A proline, the first of two in a row just after a pair of threonines, marks the loop at one end of this binding site. The target is an allene oxide cyclase barrel-like domain-containing protein from Streptomyces, possibly a single domain of it, and the binder is an antibody Fv. Every structure and binding effect described here, however plausible, is computed rather than measured.

The target sequence: MQQLTRFPVTTGSVSQGDQVVVRSVLTDEAGNTVGETHGTCTTTRGIIQPGDEEAEQCLVTYTLPGGQITVQGMYFNYLDQGPFDNAITGGTGEYKKARGWVHSDTIRTTPPVKRRFTIHLV

The starting Fv: VH: EVQLVESGGGLVQPGGSLRLSCAASGFTFSDSSSHWVRQAPGKGLEWVASIYLEEDNKYYADSVKGRFTISADTSKNTAYLQMNSLRAEDTAVYYCARYKDPDDRGTNVAFAYWGQGTLVTVSS VL: DIQMTQSPSSLSASVGDRVTITCRASQSKYSFFAWYQQKPGKAPKLLIYSSNKLQSGVPSRFSGSRSGTDFTLTISSLQPEDFATYYCQQYNLVTYTNTFGQGTKVEIK

A model of the two together, with the target as the first chain:
Amino acid sequence: MQQLTRFPVTTGSVSQGDQVVVRSVLTDEAGNTVGETHGTCTTTRGIIQPGDEEAEQCLVTYTLPGGQITVQGMYFNYLDQGPFDNAITGGTGEYKKARGWVHSDTIRTTPPVKRRFTIHLV
Amino acid sequence: EVQLVESGGGLVQPGGSLRLSCAASGFTFSDSSSHWVRQAPGKGLEWVASIYLEEDNKYYADSVKGRFTISADTSKNTAYLQMNSLRAEDTAVYYCARYKDPDDRGTNVAFAYWGQGTLVTVSS
Amino acid sequence: DIQMTQSPSSLSASVGDRVTITCRASQSKYSFFAWYQQKPGKAPKLLIYSSNKLQSGVPSRFSGSRSGTDFTLTISSLQPEDFATYYCQQYNLVTYTNTFGQGTKVEIK
């Protein structure tokens, strides 16, 4: 389950500096709750004229039984919402030496919206 | 084969009520959503309401909020649109619609299945 | 609210012509786009989903594309059965709402 709150700089269009705060429940493939994500996204490329493509940067913390993993990168939320990778920037507890990336893919676009995250540790 | 059949349209006075039905076959109703789209005579398409059955979530266009209620009976494979406080501008052909089957990335948010529509006329 | 502005509202063309119809959205974030064909007295028919993917059973002369918030339906060589009204549609996965464009009527010249 994902919870989103938007903080637009201007009404009616996507603007540089717009913010979204997001919270998601993490489940395993059987549907058991295993943690949460907490994040913020800031629009870095807004729509100034027709045809422009918006972009946002996100900071996301994964709270898991063994500790936390922090992830940062660009989120591309246009249309196909194809898979993308974001860098693991650090962790706590079991993950205090974490390096790698998180692969994100949207697997359900209707309520409830679901994304699959694959954490790749090196 | 997916089939959608609307019923319940007719002539009603302003302020009146009607209940539309959409009988569905050819897919599992409990695992999907149901939608209503209307078209006023000589005008374009307007989305009206959606119900997502997994969470029983209901969503409405601003033009009908508070007056229309979407619902479903999964045992009958039937969705309903209860229309109250009808106005002249609600005059339209009402279509029920359903999303396409998901593609290889799980995307299904386009209306691939449509009924033939039922006419609602709101007139004195 | 997301606005969809479809253009042109109508056009006249001959069989064999290349036809282009455009929709502009106020934003493309968290959105999916589709194109529909509708003939008089009939229900709409899905042509294109996810902006550029062809629905099963739709002729390959139909194609869709995206550039930012601009969405384009192209008919590469217009056929007699293509004289119809075309609609774009946006689904927003944050609000779970749908918005259709105003429609484009394609008429015989």
């Amino acid at each position: 389950m994902q919870q989103l709150t938007r903080f637009p700089v201007t009404t009616g269009s996507v603007s540089q500096g717009d913010q979204v705060v997001v919270r998601s429940v993490l489940t395993d493939e059987a549907g058991n709750t295993v943690g949460e994500t907490h994040g913020t996204c800031t629009t870095t490329r807004g729509i100034i004229q027709p045809g422009d493509e918006e972009a946002e940067q996100c900071l996301v913390t994964y709270t898991l039984p063994g500790g936390q993993i922090t992830v940062q990168g660009m989120y591309f939320n246009y249309l196909d919402q194809g898979p993308f990778d974001n860098a693991i920037t650090g962790g706590t507890g079991e993950y205090k030496k974490a390096r790698g990336w998180v692969h994100s893919d949207t697997i359900r676009t209707t309520p409830p919206v679901k994304r699959r995250f694959t954490i790749h540790l090196v | 084969e997916v089939q959608l059949v609307e019923s319940g349209g007719g002539l009603v006075q302003p302020g009146g009520s009607l209940r539309l039905s959409c009988a569905a076959s050819g897919f599992t109703f409990s695992d999907s959503s149901s939608h209503w789209v209307r078209q006023a005579p000589g005008k374009g398409l307007e989305w009206v309401a959606s119900i997502y059955l997994e969470e029983d979530n209901k969503y409405y266009a601003d033009s009908v909020k508070g007056r229309f209620t979407i619902s479903a009976d999964t045992s009958k494979n039937t969705a309903y649109l209860q229309m109250n406080s009808l106005r002249a501008e609600d005059t339209a052909v009402y279509y029920c619609a359903r999303y396409k089957d998901p593609d290889d990335r799980g995307t299904n948010v386009a209306f691939a299945y449509w009924g033939q529509g039922t006419l609602v006329t709101v007139s004195s | 609210d997301i606005q969809m502005t479809q253009s042109p509202s109508s056009l006249s063309a001959s069989v064999g012509d290349r036809v282009t119809i455009t929709c502009r959205a106020s934003q493309s974030k968290y959105s999916f786009f589709a194109w529909y064909q509708q003939k008089p007295g009939k229900a709409p028919k899905l042509l294109i989903y996810s902006s550029n993917k062809l629905q099963s059973g739709v002729p390959s002369r139909f194609s869709g594309s995206r550039s930012g918030t601009d969405f384009t339906l192209t008919i590469s060589s217009l056929q007699p059965e293509d004289f119809a009204t075309y609609y774009c549609q946006q689904y927003n996965l944050v609000t779970y709402t749908n918005t259709f464009g105003q429609g484009t009527k394609v008429e015989i010249k």

Numbering runs sequentially along each chain, without an antibody scheme. Binder residues carry HC (heavy chain) or LC (light chain), and unprefixed residues are the target's. The proline is P111, and both chains reach its loop, T109 to V113. The LC also covers a charged region that includes R6, E53, E54 and E56. Each mutant is built on and compared with the reference, the best design so far, initially the starting Fv.

HC R105S + LC S51T leaves predicted affinity about the same. HC R105, in CDR-H3, gives up a salt bridge with target D105, and LC position 51, in CDR-L2, stops packing on L79. Neither new residue makes a steady contact, which suggests that both old contacts are dispensable.

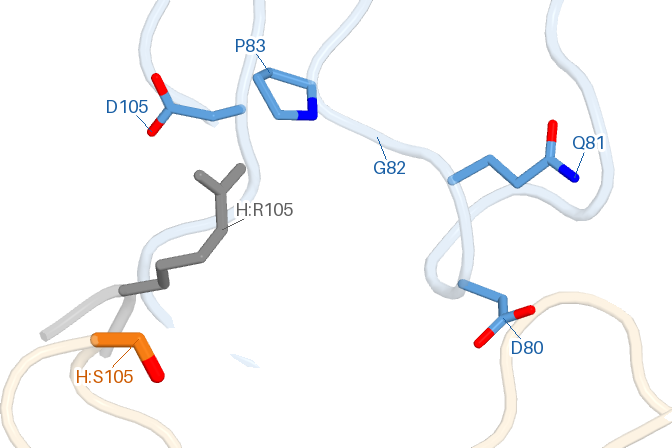
HC R105S near target D80 to P83 and D105, with the old side chain gray, the new one orange and target residues blue. Each close-up shows one of several predicted models, with close polar atoms joined by dashes; only those that persist from model to model count as bonds in the text.

HC N108Q makes no appreciable difference to the score. This CDR-H3 asparagine only grazes T109 and T110, and the longer glutamine finds no lasting partner, so there seems to be little to lose.

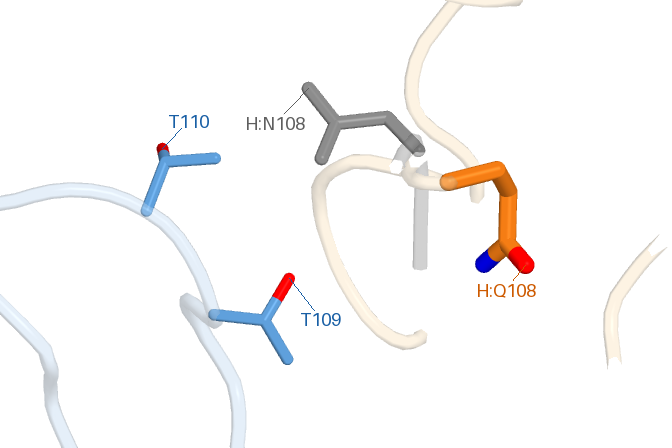
HC N108Q beside target T109 and T110.

With HC G106D, the modelled interaction holds steady. The CDR-H3 glycine brushes I107 and T109, whereas the aspartate hydrogen-bonds to T109 through its backbone, something that needs no particular side chain. Elsewhere, LC K29 loses its hydrogen bond to T43.

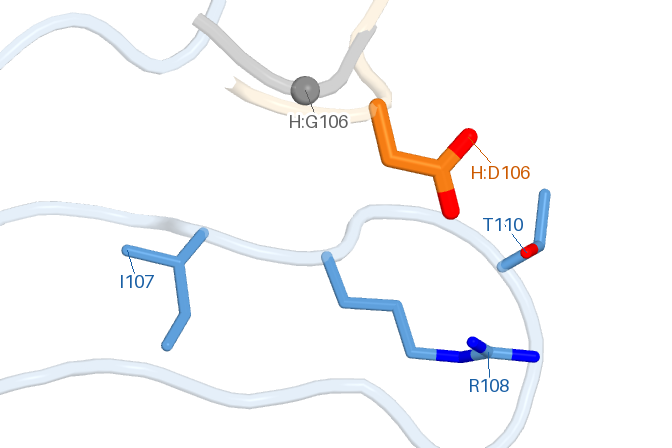
HC G106D with target I107, R108 and T110.

LC Y91D is predicted to bind more weakly. The CDR-L3 tyrosine packs on T109 and hydrogen-bonds to its backbone, and with aspartate the Fv has no reliable placement on the target. A short, charged side chain probably cannot replace either the ring's surface or its reach.

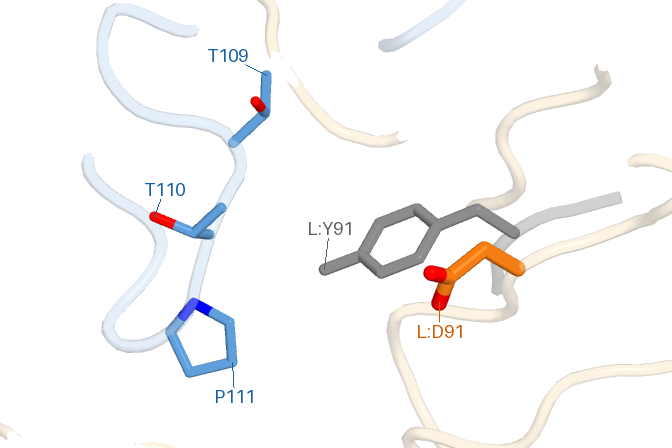
LC Y91D near target T109, T110 and P111.

For LC Y91N, predicted affinity also falls, and the binding mode is again uncertain. Asparagine is about the size of aspartate but neutral, so charge alone cannot explain both results. The likelier cause is the missing tyrosine against T109.

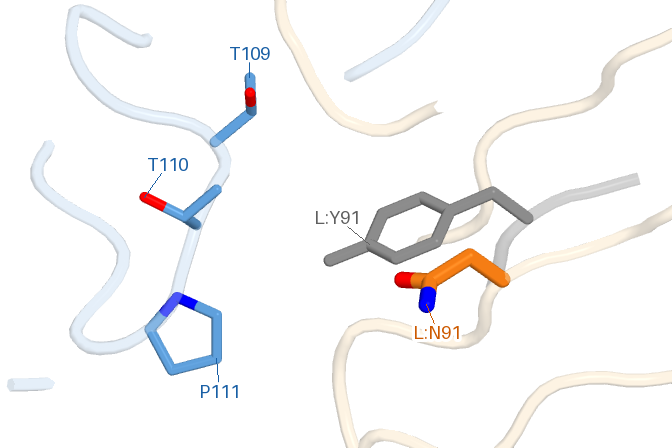
LC Y91N near target T109, T110 and P111.

LC L93K scores about level with the reference. The CDR-L3 leucine packs on V113, while lysine lies against L79 instead. HC E54 gains a salt bridge with K114, but the backbones of LC S28 and LC K29 lose hydrogen bonds to target E54, so gains and losses may cancel.

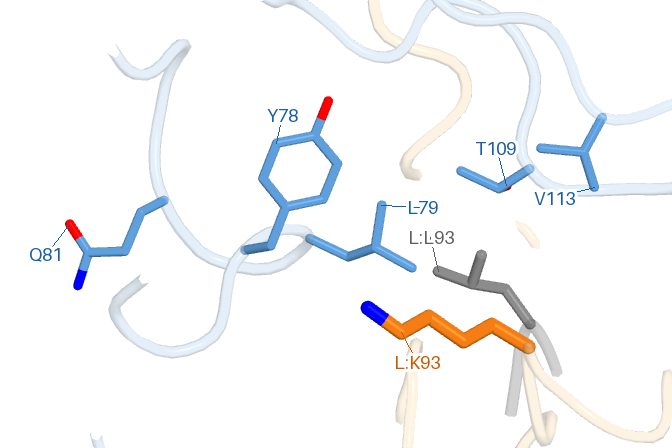
LC L93K among target Y78, L79, Q81, T109 and V113.

HC Y99A + LC F33L brings no clear predicted change. Alanine removes the CDR-H3 ring that packs on T110, and leucine drops a faint CDR-L1 contact with Y78 and L79. A new salt bridge from HC D103 to R108 may compensate. Unlike LC Y91, this tyrosine appears expendable.

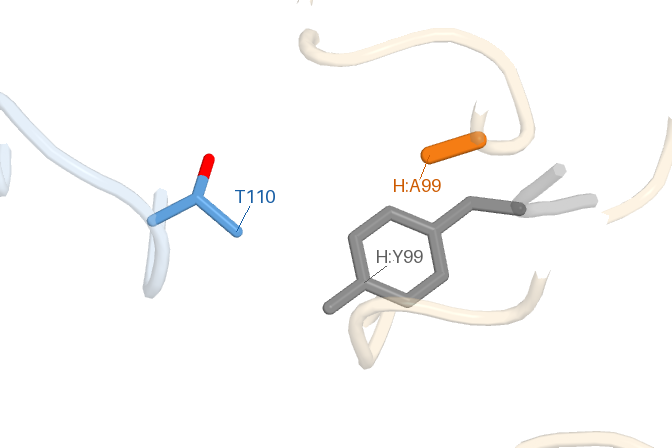
HC Y99A next to target T110.

HC Y99W + HC R105S + LC F33Q produces a large predicted loss. No trustworthy complex emerges to compare with the old contacts at T110, D105, Y78 and L79. HC R105S is tolerated in an earlier mutant, so suspicion falls on the bulky tryptophan or on a polar glutamine at a normally inward-facing position, but their effects cannot be separated.

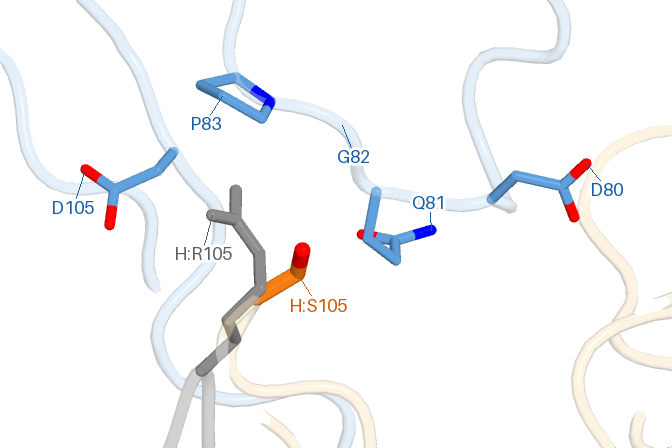
HC R105S with target D80 to P83 and D105.

Predicted affinity hardly moves with LC K53A. Neither lysine nor alanine at this CDR-L2 position holds a steady target contact. Small rearrangements elsewhere, including a hydrogen bond from LC Q27 to R6, bring no net benefit.

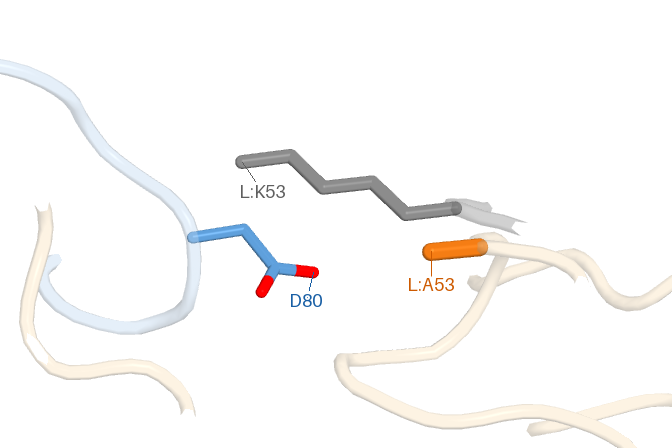
LC K53A and target D80.

HC N57E is neutral by the score. In CDR-H2, glutamate packs on P111, which asparagine only skims. The asparagine makes the same packing contact in several other neutral mutants, so it seems to count for little.

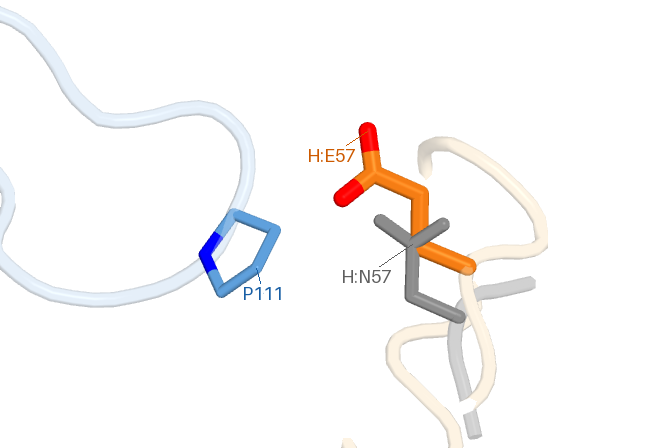
HC N57E beside target P111.

HC V109S leaves the modelled interaction essentially unchanged. The CDR-H3 valine lightly touches target T109 and T110, and the smaller, polar serine loses that touch at no evident cost.

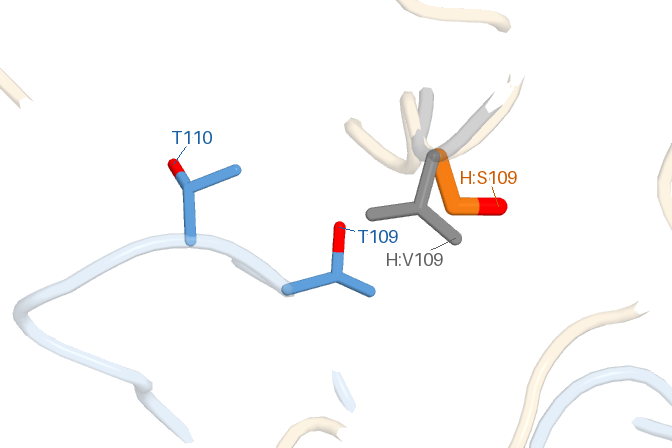
HC V109S beside target T109 and T110.

LC S28G + LC Y30L is predicted to bind about as well as the reference. In CDR-L1, glycine gives up the serine's hydrogen bonding to E54 and its packing on Y78. Leucine trades the tyrosine's hydrogen bonds with E56 and N77 for packing on Y78 and L79. Nonpolar contact may be making up for the lost polar bonds.

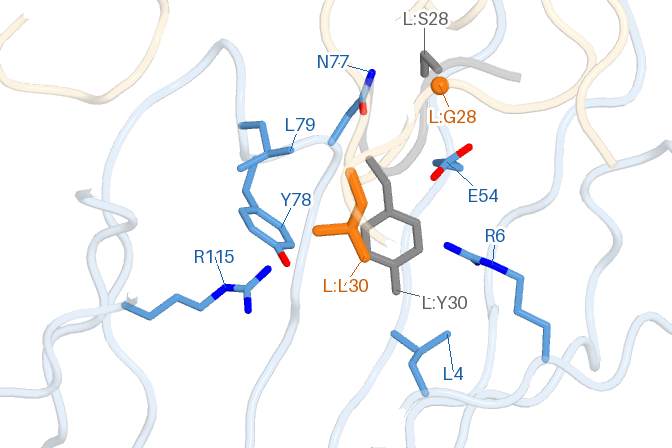
LC S28G + LC Y30L with target R6, E54, N77, Y78 and L79 among the residues drawn.

With LC K29M, predicted affinity rises, and this mutant becomes the reference. The CDR-L1 lysine looks well connected, with a salt bridge to E56, hydrogen bonds to T43 and E54, and packing on both glutamates. However, it also sits near the positive R6. Methionine makes no steady contact here, and the Fv shifts: HC R105 hydrogen-bonds to the G82 backbone and HC E54 pairs with K114. Relief of charge repulsion, or of the cost of stripping water from lysine, may outweigh the lost salt bridge.

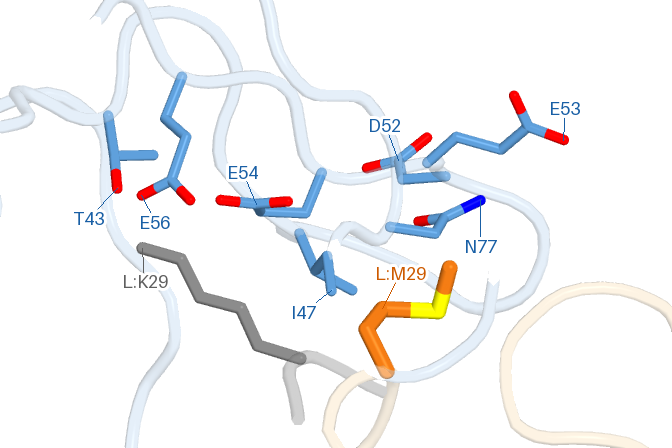
LC K29M among target T43, I47, D52, E53, E54, E56 and N77.

LC N92D + LC L93W + LC Y96F gives a predicted gain, and all three CDR-L3 substitutions carry forward. Aspartate forms a salt bridge with R6 where asparagine has no steady partner. Tryptophan spans T109 and V113, whereas leucine in the reference packs only on T109. Phenylalanine keeps the tyrosine's packing on P111 and V113 without the hydroxyl. The Fv moves again, bringing LC Y30 and LC V94 against L4. Charge pairing and broader packing are both plausible causes, but neither is isolated.

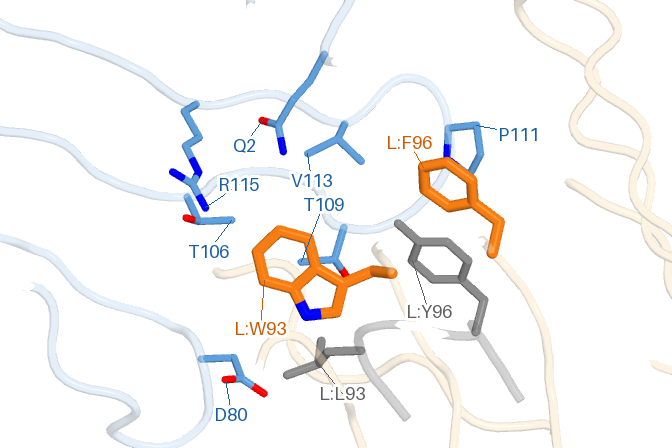
LC L93W + LC Y96F with target T109, P111, V113 and R115 among the residues drawn.

The modelled interaction gets weaker with LC D92Y + LC F96V. Tyrosine cannot form the salt bridge and merely brushes R6, while valine still packs on P111 but no longer reaches V113. LC V94 also loses contact with R6. New CDR-L1 backbone hydrogen bonds to E54 apparently do not compensate, though the loss cannot be assigned to either substitution alone.

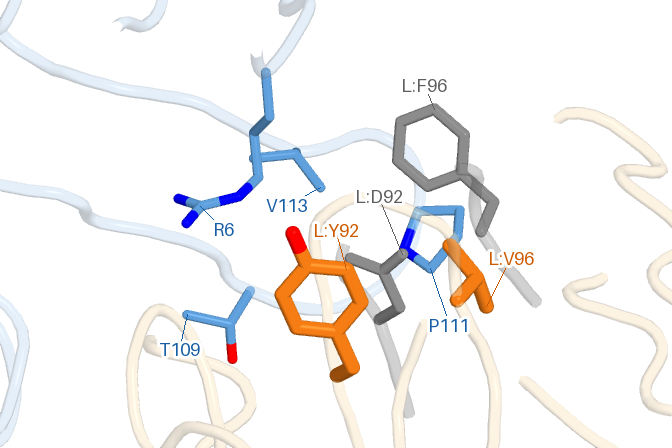
LC D92Y + LC F96V near target R6, T109, P111 and V113.

HC E55P + LC Q27L is superior by the score and becomes the reference. Proline, in CDR-H2, gives up the glutamate's packing on P112. Leucine, in CDR-L1, packs on R6, where glutamine makes only glancing contact with R6, P8, S13 and V14. LC M29 now packs on A55 and LC Y30 on E56, while HC E54 loses its salt bridges with R108 and K114. Arginine's long carbon stem can suit a nonpolar neighbor and proline may stiffen its loop, so either substitution could contribute.

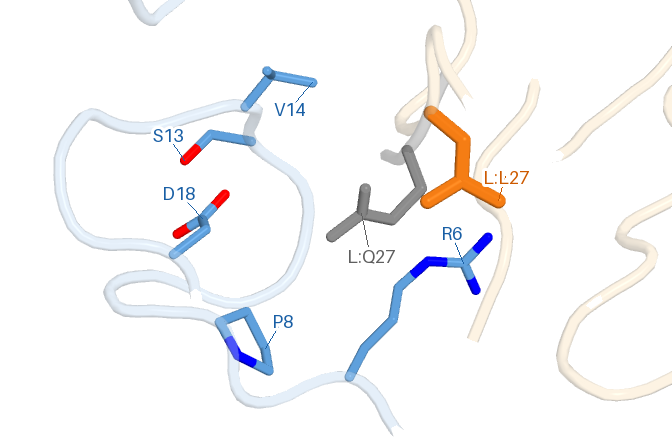
LC Q27L with target R6, P8, S13, V14 and D18.

With LC S28N + LC Y91F, predicted affinity falls sharply. Asparagine loses the serine's hydrogen bond to E54 and only grazes V14. Phenylalanine lacks the hydroxyl to bond with the T109 backbone, and its ring leaves T109 too. The Fv shifts, pulling HC Y59 off P111 and LC M29 off A55. Since LC position 28 tolerates glycine in an earlier pair, while every replacement of LC Y91 accompanies a predicted loss, the missing hydroxyl is the likelier cause, though it is not tested alone.

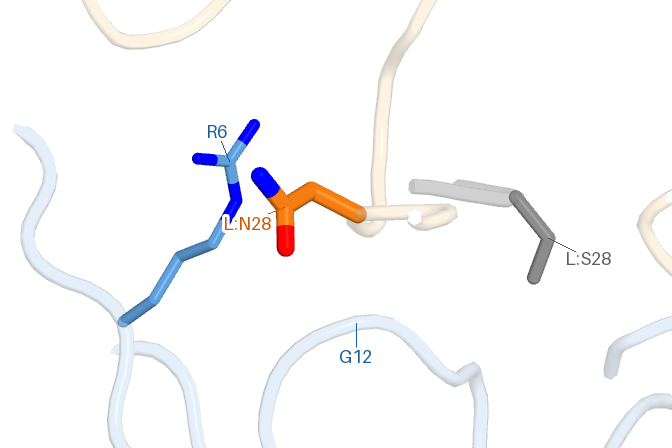
LC S28N near target R6 and G12, with the old binder laid onto the new pose.

The best design overall therefore carries HC E55P + LC Q27L + LC K29M + LC N92D + LC L93W + LC Y96F. It is far superior to the starting Fv by the score, and its interface is modelled with confidence.

Its sequence: VH: EVQLVESGGGLVQPGGSLRLSCAASGFTFSDSSSHWVRQAPGKGLEWVASIYLEPDNKYYADSVKGRFTISADTSKNTAYLQMNSLRAEDTAVYYCARYKDPDDRGTNVAFAYWGQGTLVTVSS VL: DIQMTQSPSSLSASVGDRVTITCRASLSMYSFFAWYQQKPGKAPKLLIYSSNKLQSGVPSRFSGSRSGTDFTLTISSLQPEDFATYYCQQYDWVTFTNTFGQGTKVEIK

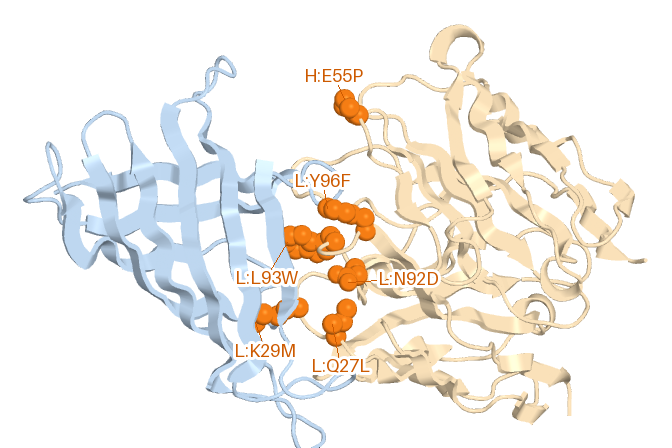
The whole final complex, with the target pale blue, the binder pale orange and side chains that differ from the start as orange spheres.

The predictions favor a binder that covers the T109 to V113 loop with aromatic side chains. The best-supported requirement is tyrosine at LC 91, packing on T109 and hydrogen-bonding to its backbone. Around it, LC W93 and LC F96 cover T109, P111 and V113, while HC Y52 and HC Y59, neither of them varied, rest on P111.

At R6, the predictions favor an acid at LC 92 with nonpolar packing from LC L27 and LC V94, although the acid and the leucine each arrive with other substitutions. LC 29 does better with neutral methionine, which in the final model lies against E54, A55, E56, F76 and N77. Hydrogen bonds from LC S28 to E54 and LC Y30 to E56, and a salt bridge from LC R66 to E53, complete that side but appear more negotiable.

The changes to avoid are replacing LC Y91, placing lysine at LC 29 near R6, removing the LC 92 acid together with the LC 96 ring, and combining HC Y99W with LC F33Q. Substitutions at the lightly touching edges of CDR-H3 and CDR-L2 offer little predicted benefit.